The target is the UPF0102 protein DCF89_09415 from Flavobacteriales. Its site consists mainly of an N-terminal strand and the following helix, which carries both aliphatic and charged side chains. All structures and outcomes described here are computed, and none has been measured in an assay.

Target sequence: MTRKSAHIAIGRKGEIIALEHLRRQGHEILTTNWRHGKGELDIVSTMDQFIIITEVKTRSDSKYGEPHEDVDNRKQELLEETAEAYVNENCIDLELRFDIISITLQPQLLIDHIEDAF

Starting minibinder, 73 residues: EEIEFEVIVLYDGNYYIMFLTLEQVKEVKKKGDFELLSEDAVAVKLDDGMEVLAFKEDLEEMLKIAEEEEEEQ

Co-folded model of the target and the binder:
Amino acid sequence: MTRKSAHIAIGRKGEIIALEHLRRQGHEILTTNWRHGKGELDIVSTMDQFIIITEVKTRSDSKYGEPHEDVDNRKQELLEETAEAYVNENCIDLELRFDIISITLQPQLLIDHIEDAF
Amino acid sequence: EEIEFEVIVLYDGNYYIMFLTLEQVKEVKKKGDFELLSEDAVAVKLDDGMEVLAFKEDLEEMLKIAEEEEEEQ
Repeated sequence: MTRKSAHIAIGRKGEIIALEHLRRQGHEILTTNWRHGKGELDIVSTMDQFIIITEVKTRSDSKYGEPHEDVDNRKQELLEETAEAYVNENCIDLELRFDIISITLQPQLLIDHIEDAF
Repeated sequence: EEIEFEVIVLYDGNYYIMFLTLEQVKEVKKKGDFELLSEDAVAVKLDDGMEVLAFKEDLEEMLKIAEEEEEEQ
């Protein structure tokens, strides 16, 4: 009998790992993949009186460059605008914080969590 | 024909990529203590301290396939 394998897309692997990582750090996850206009917020959570927007970057192998590349200014502005829309729609009066989680799957699974990245 | 499902597993503080058989998916459903990771994802805690991390949509599909296999012995 030939076995078939159902694989998870690389970005979905990163997202599920990031969700559990944040939860273990004490975050309460509010929503994921929240879209408004041309923007998207990967993970929205709350902890310590902040609303935290986490951008997740995933790569399959460490030899394909650095996963910690900064979010450029244009992307930062879009994320900030999208995050403001989120808090306004949900009537939230907490400060925003922007984090980056970089995940490398091979050769060993590594998580690099940069808090307050911009 | 046997199908395996790629899942993320958390065990003893470490993350692993594993492949579950249909029998293992059935055991996850039967024994699982489900905890929400998000609106769309769950952690299923098993007896030995292992947690299976999955999106609800993916887990539901796995379980549907497993139920269909029960009619074919």

Each round applies its swaps to the best design so far, the incumbent, and is judged against it. Swaps are carried forward only where stated.

Round 1 tries L53V/F55I in the binder's fifth strand, where L53 rests on target E20 and F55 on target R12 and I16. The variant is predicted to bind far worse. I55 keeps both partners, but V53 trades E20 for I16, and binder E35 loses its salt bridge to target R23. The two β-branched side chains may fit the helix poorly.

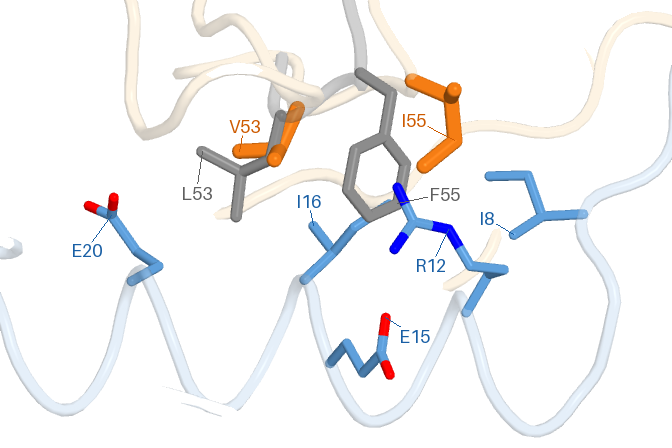
L53V/F55I near target R12, I16 and E20, with old side chains gray, new ones orange and target residues blue. Here and below, any dashes link polar atoms that lie close in one sampled model; the discussion ignores those that don't recur across predictions.

Round 2, E4L/E35D, changes two binder glutamates that form salt bridges with target R3 and R23, respectively. Predicted affinity is essentially unchanged. L4 still lies against R3 and keeps its backbone hydrogen bonds, while D35 only grazes R23. Neither bridge seems essential, although a new one between binder E1 and target K4 may compensate.

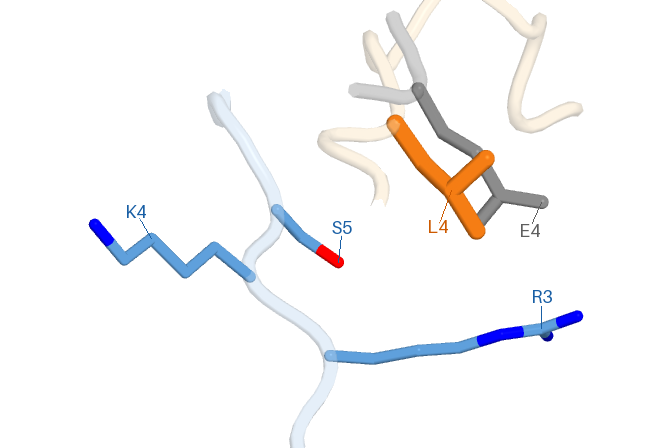
E4L beside target R3, K4 and S5.

Round 3 tests E4L/E6W. Both positions pair with the target backbone, and binder E6 also contacts target H7, hydrogen-bonds to the backbone of target I8 and bridges to K13. The combination is expected to hurt. W6 retains only packing on K13, and backbone pairing disappears at binder positions 2, 4 and 6. Since E4L is tolerated in round 2, tryptophan is the likelier cause.

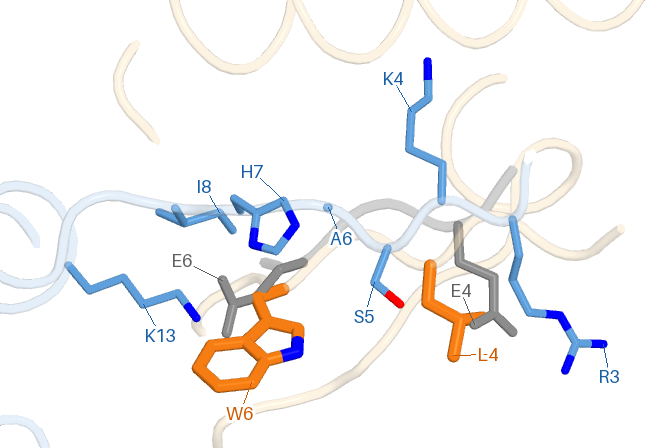
E4L/E6W with target R3 through I8 and K13.

Round 4 introduces Y15M/F55A. Binder Y15 touches target I17, E20, L109 and I111 and hydrogen-bonds to the H21 backbone; F55 covers target R12 and I16. This design is predicted to bind better and becomes the incumbent. M15 keeps I17 and E20, and A55 keeps R12, which gains a salt bridge from binder E57 and packing from D58. Removing the phenyl ring may let these acids approach the arginine, though neither swap is tested alone.

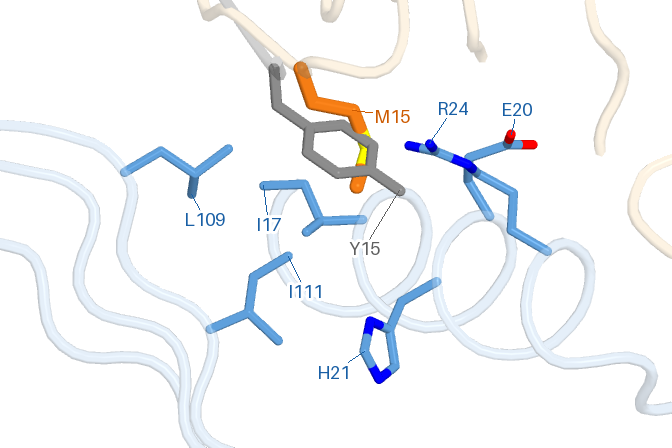
Y15M among target I17, E20, H21, L109 and I111.

In round 5, S38G/A54P alters binder S38, which sits against target L19, and A54, which brushes target I16. A large loss of affinity is predicted. G38 leaves L19, P54 adds nothing, and binder A55 comes off target R12. Flexible glycine and proline, which lacks an amide hydrogen, could both destabilize the binder's strands.

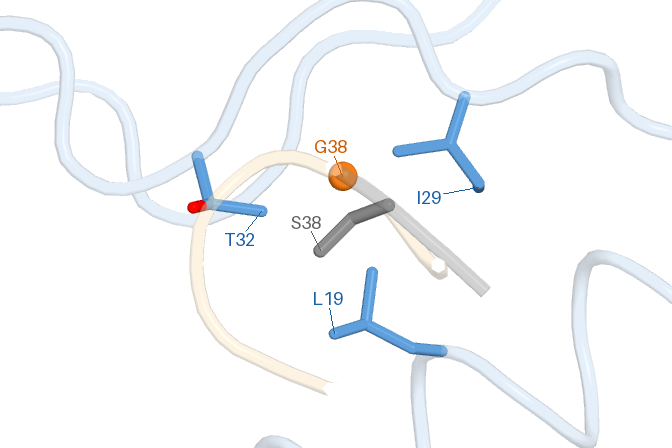
S38G near target L19, I29 and T32.

Round 6 makes I3L/A55L, at positions touching target K4 and R12, respectively. The swaps are expected to reduce affinity. L3 has no lasting contact, and although L55 reaches target I16, binder D58 stops packing against R12. This fits a preference for a small residue at 55, but the lost K4 contact may matter too.

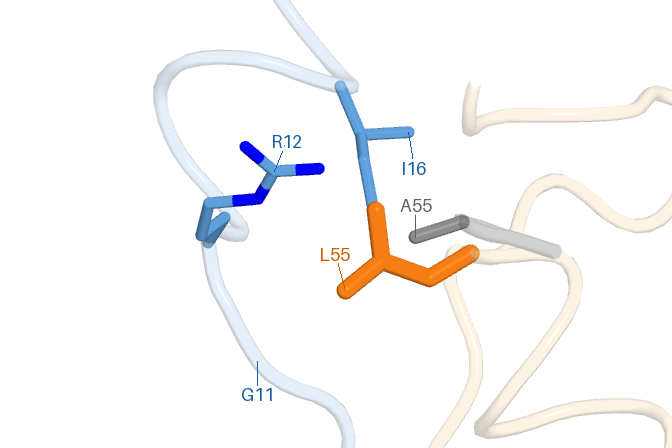
A55L beside target G11, R12 and I16.

Round 7 applies E2Y/S38V. Binder E2 pairs with the backbone of target K4, and S38 meets target L19. The result is predicted to bind much worse. Both contacts persist, while Y2 adds target R3 and V38 adds target I29, so the contacts do not explain the decline.

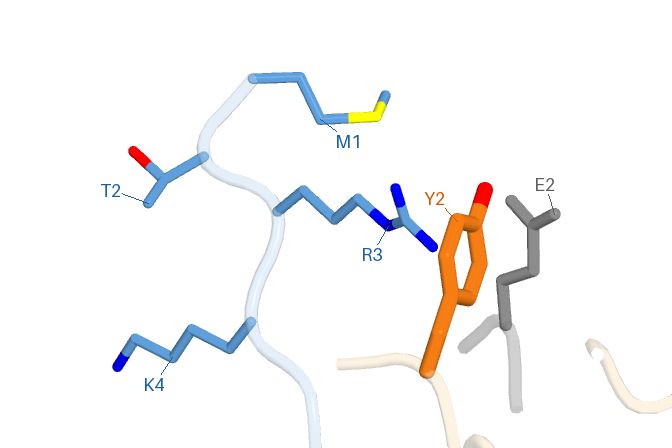
E2Y alongside target M1 through K4.

Round 8, M15S/F19L, concerns the binder's second strand, where M15 contacts target I17 and E20, and F19 target S5 and H7. It is expected to hurt badly. S15 touches target L109 instead, L19 scarcely reaches H7, and the bridge from binder E57 to target R12 is lost. Reduced nonpolar coverage at either position is a plausible cause.

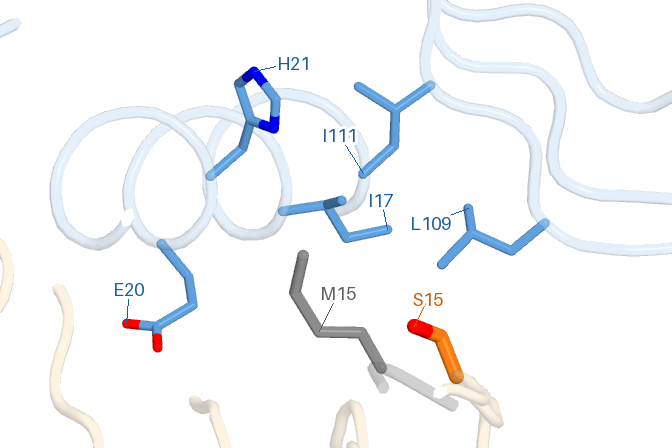
M15S among target I17, E20 and L109.

Round 9 tests F19P/E69A. Binder F19 lies over target S5 and H7, whereas E69, in the second helix, has no regular target partner. The variant is predicted to bind worse. Neither new residue engages the target, and binder E4 loses its backbone bond to target A6. Losing the ring, or placing proline in a strand, probably loosens the neighboring strand pairing.

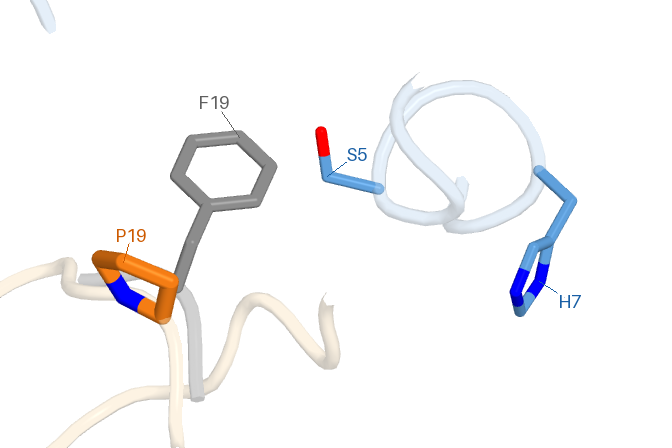
F19P with target S5 and H7.

In round 10, E6I/E57Q replaces the binder glutamates that bridge to target K13 and R12, respectively. This is expected to reduce affinity sharply. I6 packs against K13 but has none of the glutamate's hydrogen bonds, and Q57 hardly meets R12. These basic residues appear to favor acidic partners, though the two losses cannot be separated.

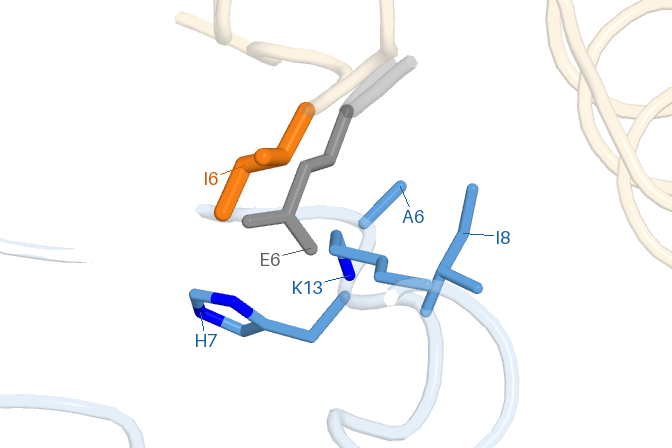
E6I near target A6, H7, I8 and K13.

Round 11 tries L36V/E57D. Binder L36 makes no consistent target contact, while E57 pairs with target R12. Binding is predicted to be far worse. V36 only skims target R23, D57 loses the bridge, and binder E4 detaches from target R3 and K4. Aspartate may be too short despite its charge, or valine may disturb the third strand.

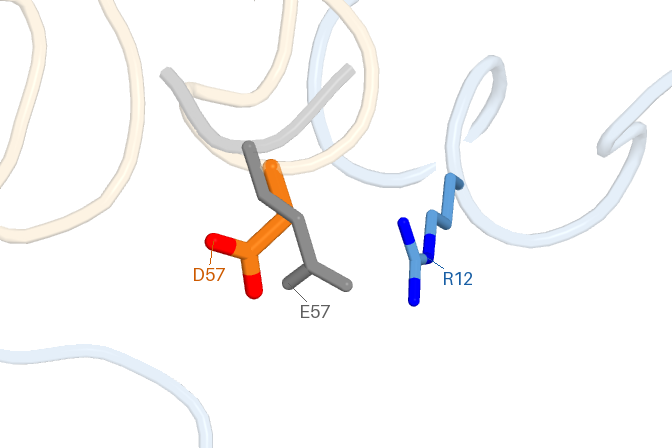
E57D beside target R12.

Round 12 introduces I8P/A54V. Binder I8 nestles among target K13, I16 and I17, with A54 at the edge of I16. The pair is expected to hurt. P8 keeps those partners and V54 remains peripheral, but binder E2 now bonds to target A6, and E4 loses target K4. Proline may be pushing the paired strands out of register.

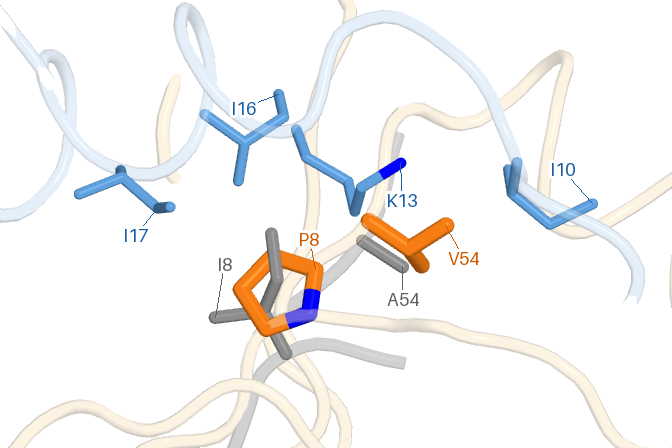
I8P/A54V with target I10, K13, I16 and I17.

Round 13 makes E35R/L37M in the binder's third strand, where E35 bridges to target R23 and L37 leans on the same arginine. The swaps are expected to enhance affinity, and both join the incumbent. R35 forms a salt bridge with target E20 and packs against R23 despite their like charges, while M37 contacts target L19 and E20. Closer engagement of E20 by either or both may account for the gain.

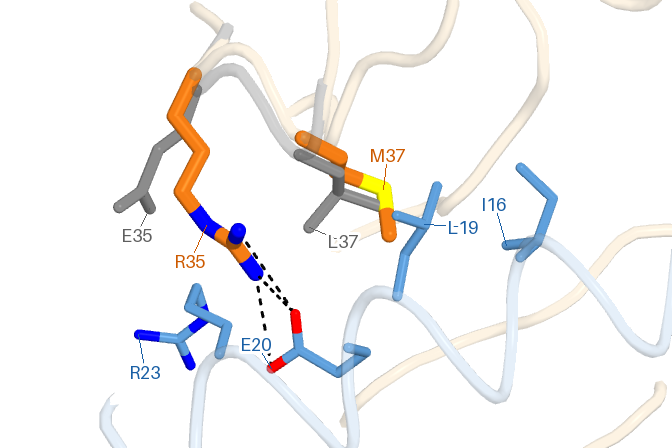
E35R/L37M near target I16, L19, E20 and R23.

Round 14, F5H/R35L, changes binder F5, which rests on target A6, and R35, the partner of target E20 and R23. The variant is predicted to bind far worse. No reliable placement on the target emerges, so its contacts cannot be read. A more polar ring at 5 or the missing charge at 35 could be responsible.

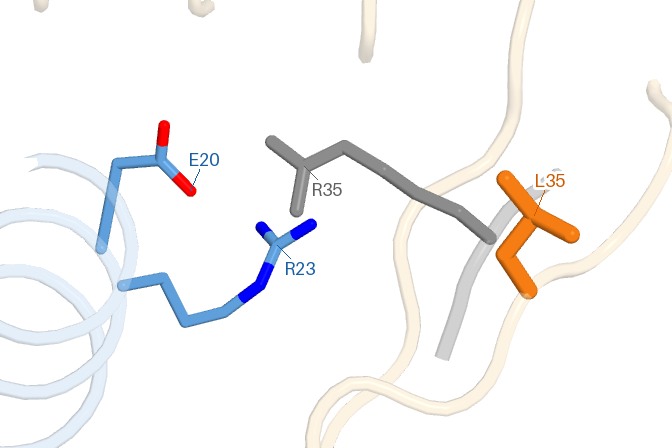
R35L with target E20 and R23.

Round 15 applies D40E/A55E. Binder D40, in a loop, grazes target T32, and A55 touches target R12. Affinity is expected to fall. E40 stays marginal, while E55 bridges to R12 but sits near the like charge of target E15. The binder shifts and loses its backbone bonds to target K4, suggesting that an extra salt bridge cannot offset disturbed strand pairing.

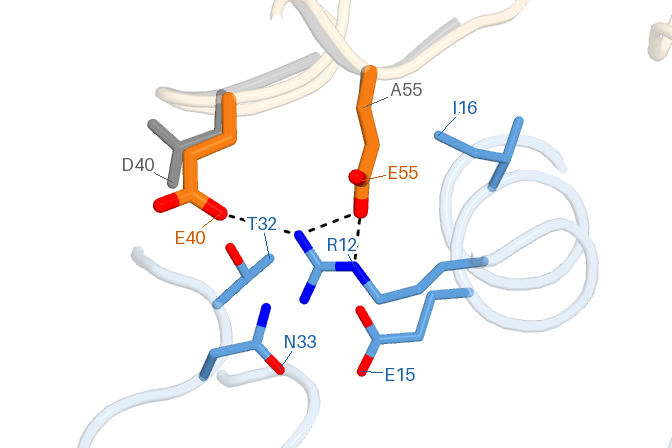
D40E/A55E among target R12, E15, I16, T32 and N33.

Round 16 tests E4F/E6D, at binder positions that pair with the target backbone and bridge to target R3 and K13, respectively. The design is predicted to bind worse. F4 makes only glancing contacts, and D6 holds K13 but loses the hydrogen bonds to target A6 and I8. Charge alone may be insufficient at 6, although phenylalanine could also disrupt the strand.

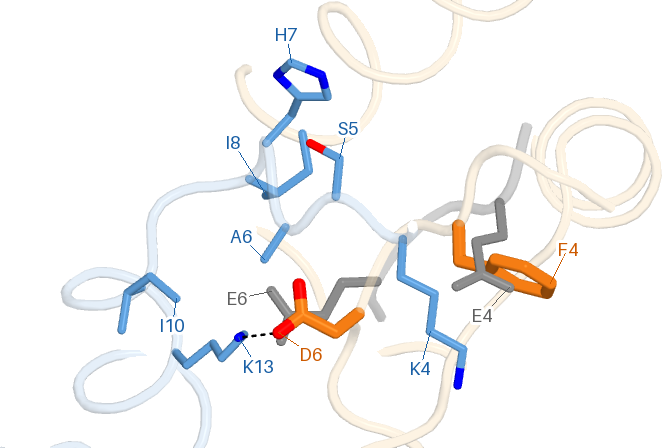
E4F/E6D alongside target K4 through I8 and K13.

In round 17, F5Y/I8W replaces binder F5, on target A6, and binder I8, against target K13, I16 and I17. The swaps are expected to hurt severely. The modelled complex is too uncertain to assign contacts. Tryptophan may be too bulky for this helix face, but the tyrosine hydroxyl cannot be excluded as a cause.

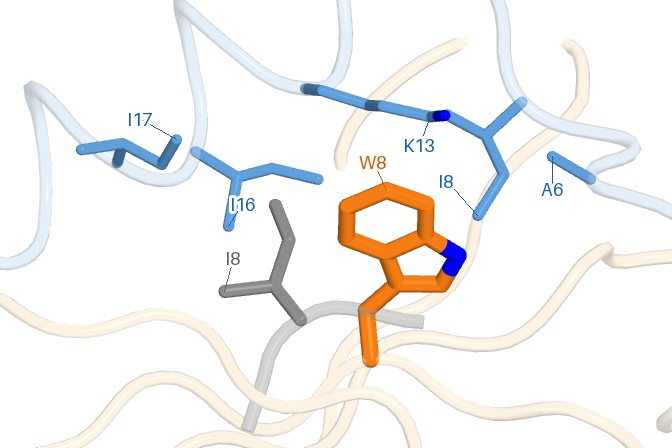
I8W near target K13, I16 and I17.

Round 18 tries E6D/I17T. Binder E6 links target A6, H7, I8 and K13, and binder I17 touches target L105. The pair is expected to reduce affinity. D6 keeps only the K13 bridge, and T17 largely withdraws from L105. Both aspartate variants lose the same hydrogen bonds, which suggests that glutamate's length matters, though lost nonpolar packing may contribute here.

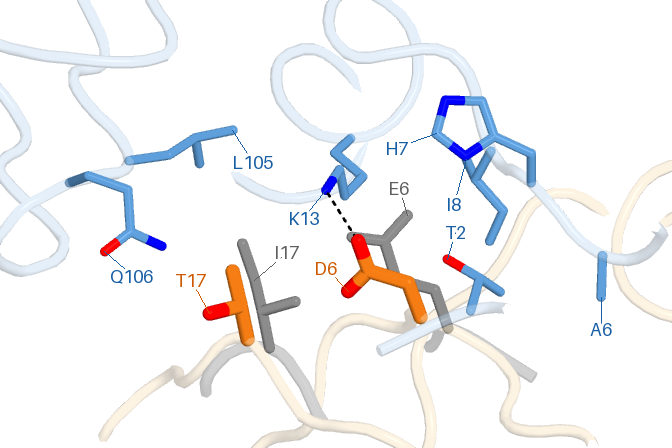
E6D/I17T with target A6, H7, I8, K13 and L105.

The best design overall is that of round 13, which carries Y15M/E35R/L37M/F55A. It is predicted to bind better than the start, with a confidently modelled interface.

Final sequence: EEIEFEVIVLYDGNMYIMFLTLEQVKEVKKKGDFRLMSEDAVAVKLDDGMEVLAAKEDLEEMLKIAEEEEEEQ

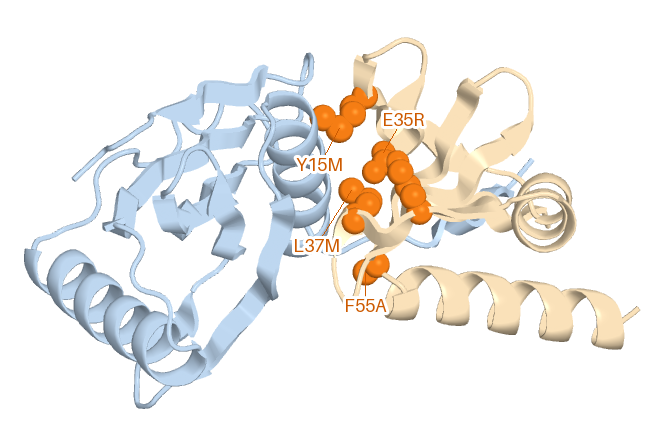
The final complex, with the target pale blue, the binder pale orange and side chains that differ from the start as orange spheres.

The predictions favor a binder whose first strand pairs with target K4 and A6 through positions 2, 4 and 6. Position 4 can accept leucine, whereas 6 appears to need glutamate, which reaches both target K13 and the backbone of target I8. Nonpolar binder residues I3, F5 and F19 cover the target strand, and I8, M15, M37 and L53 line its helix. Near target R12, the favored arrangement is a small residue at binder position 55 with the acids E57 and D58; near target E20, it is arginine at 35 together with methionine at 37.

Because swaps come in pairs, these individual preferences remain inferences. The predictions argue against proline in the binder's strands, great bulk at 8, larger residues at 55, replacing serine at 38, and shortening or neutralizing the glutamates at 6 and 57.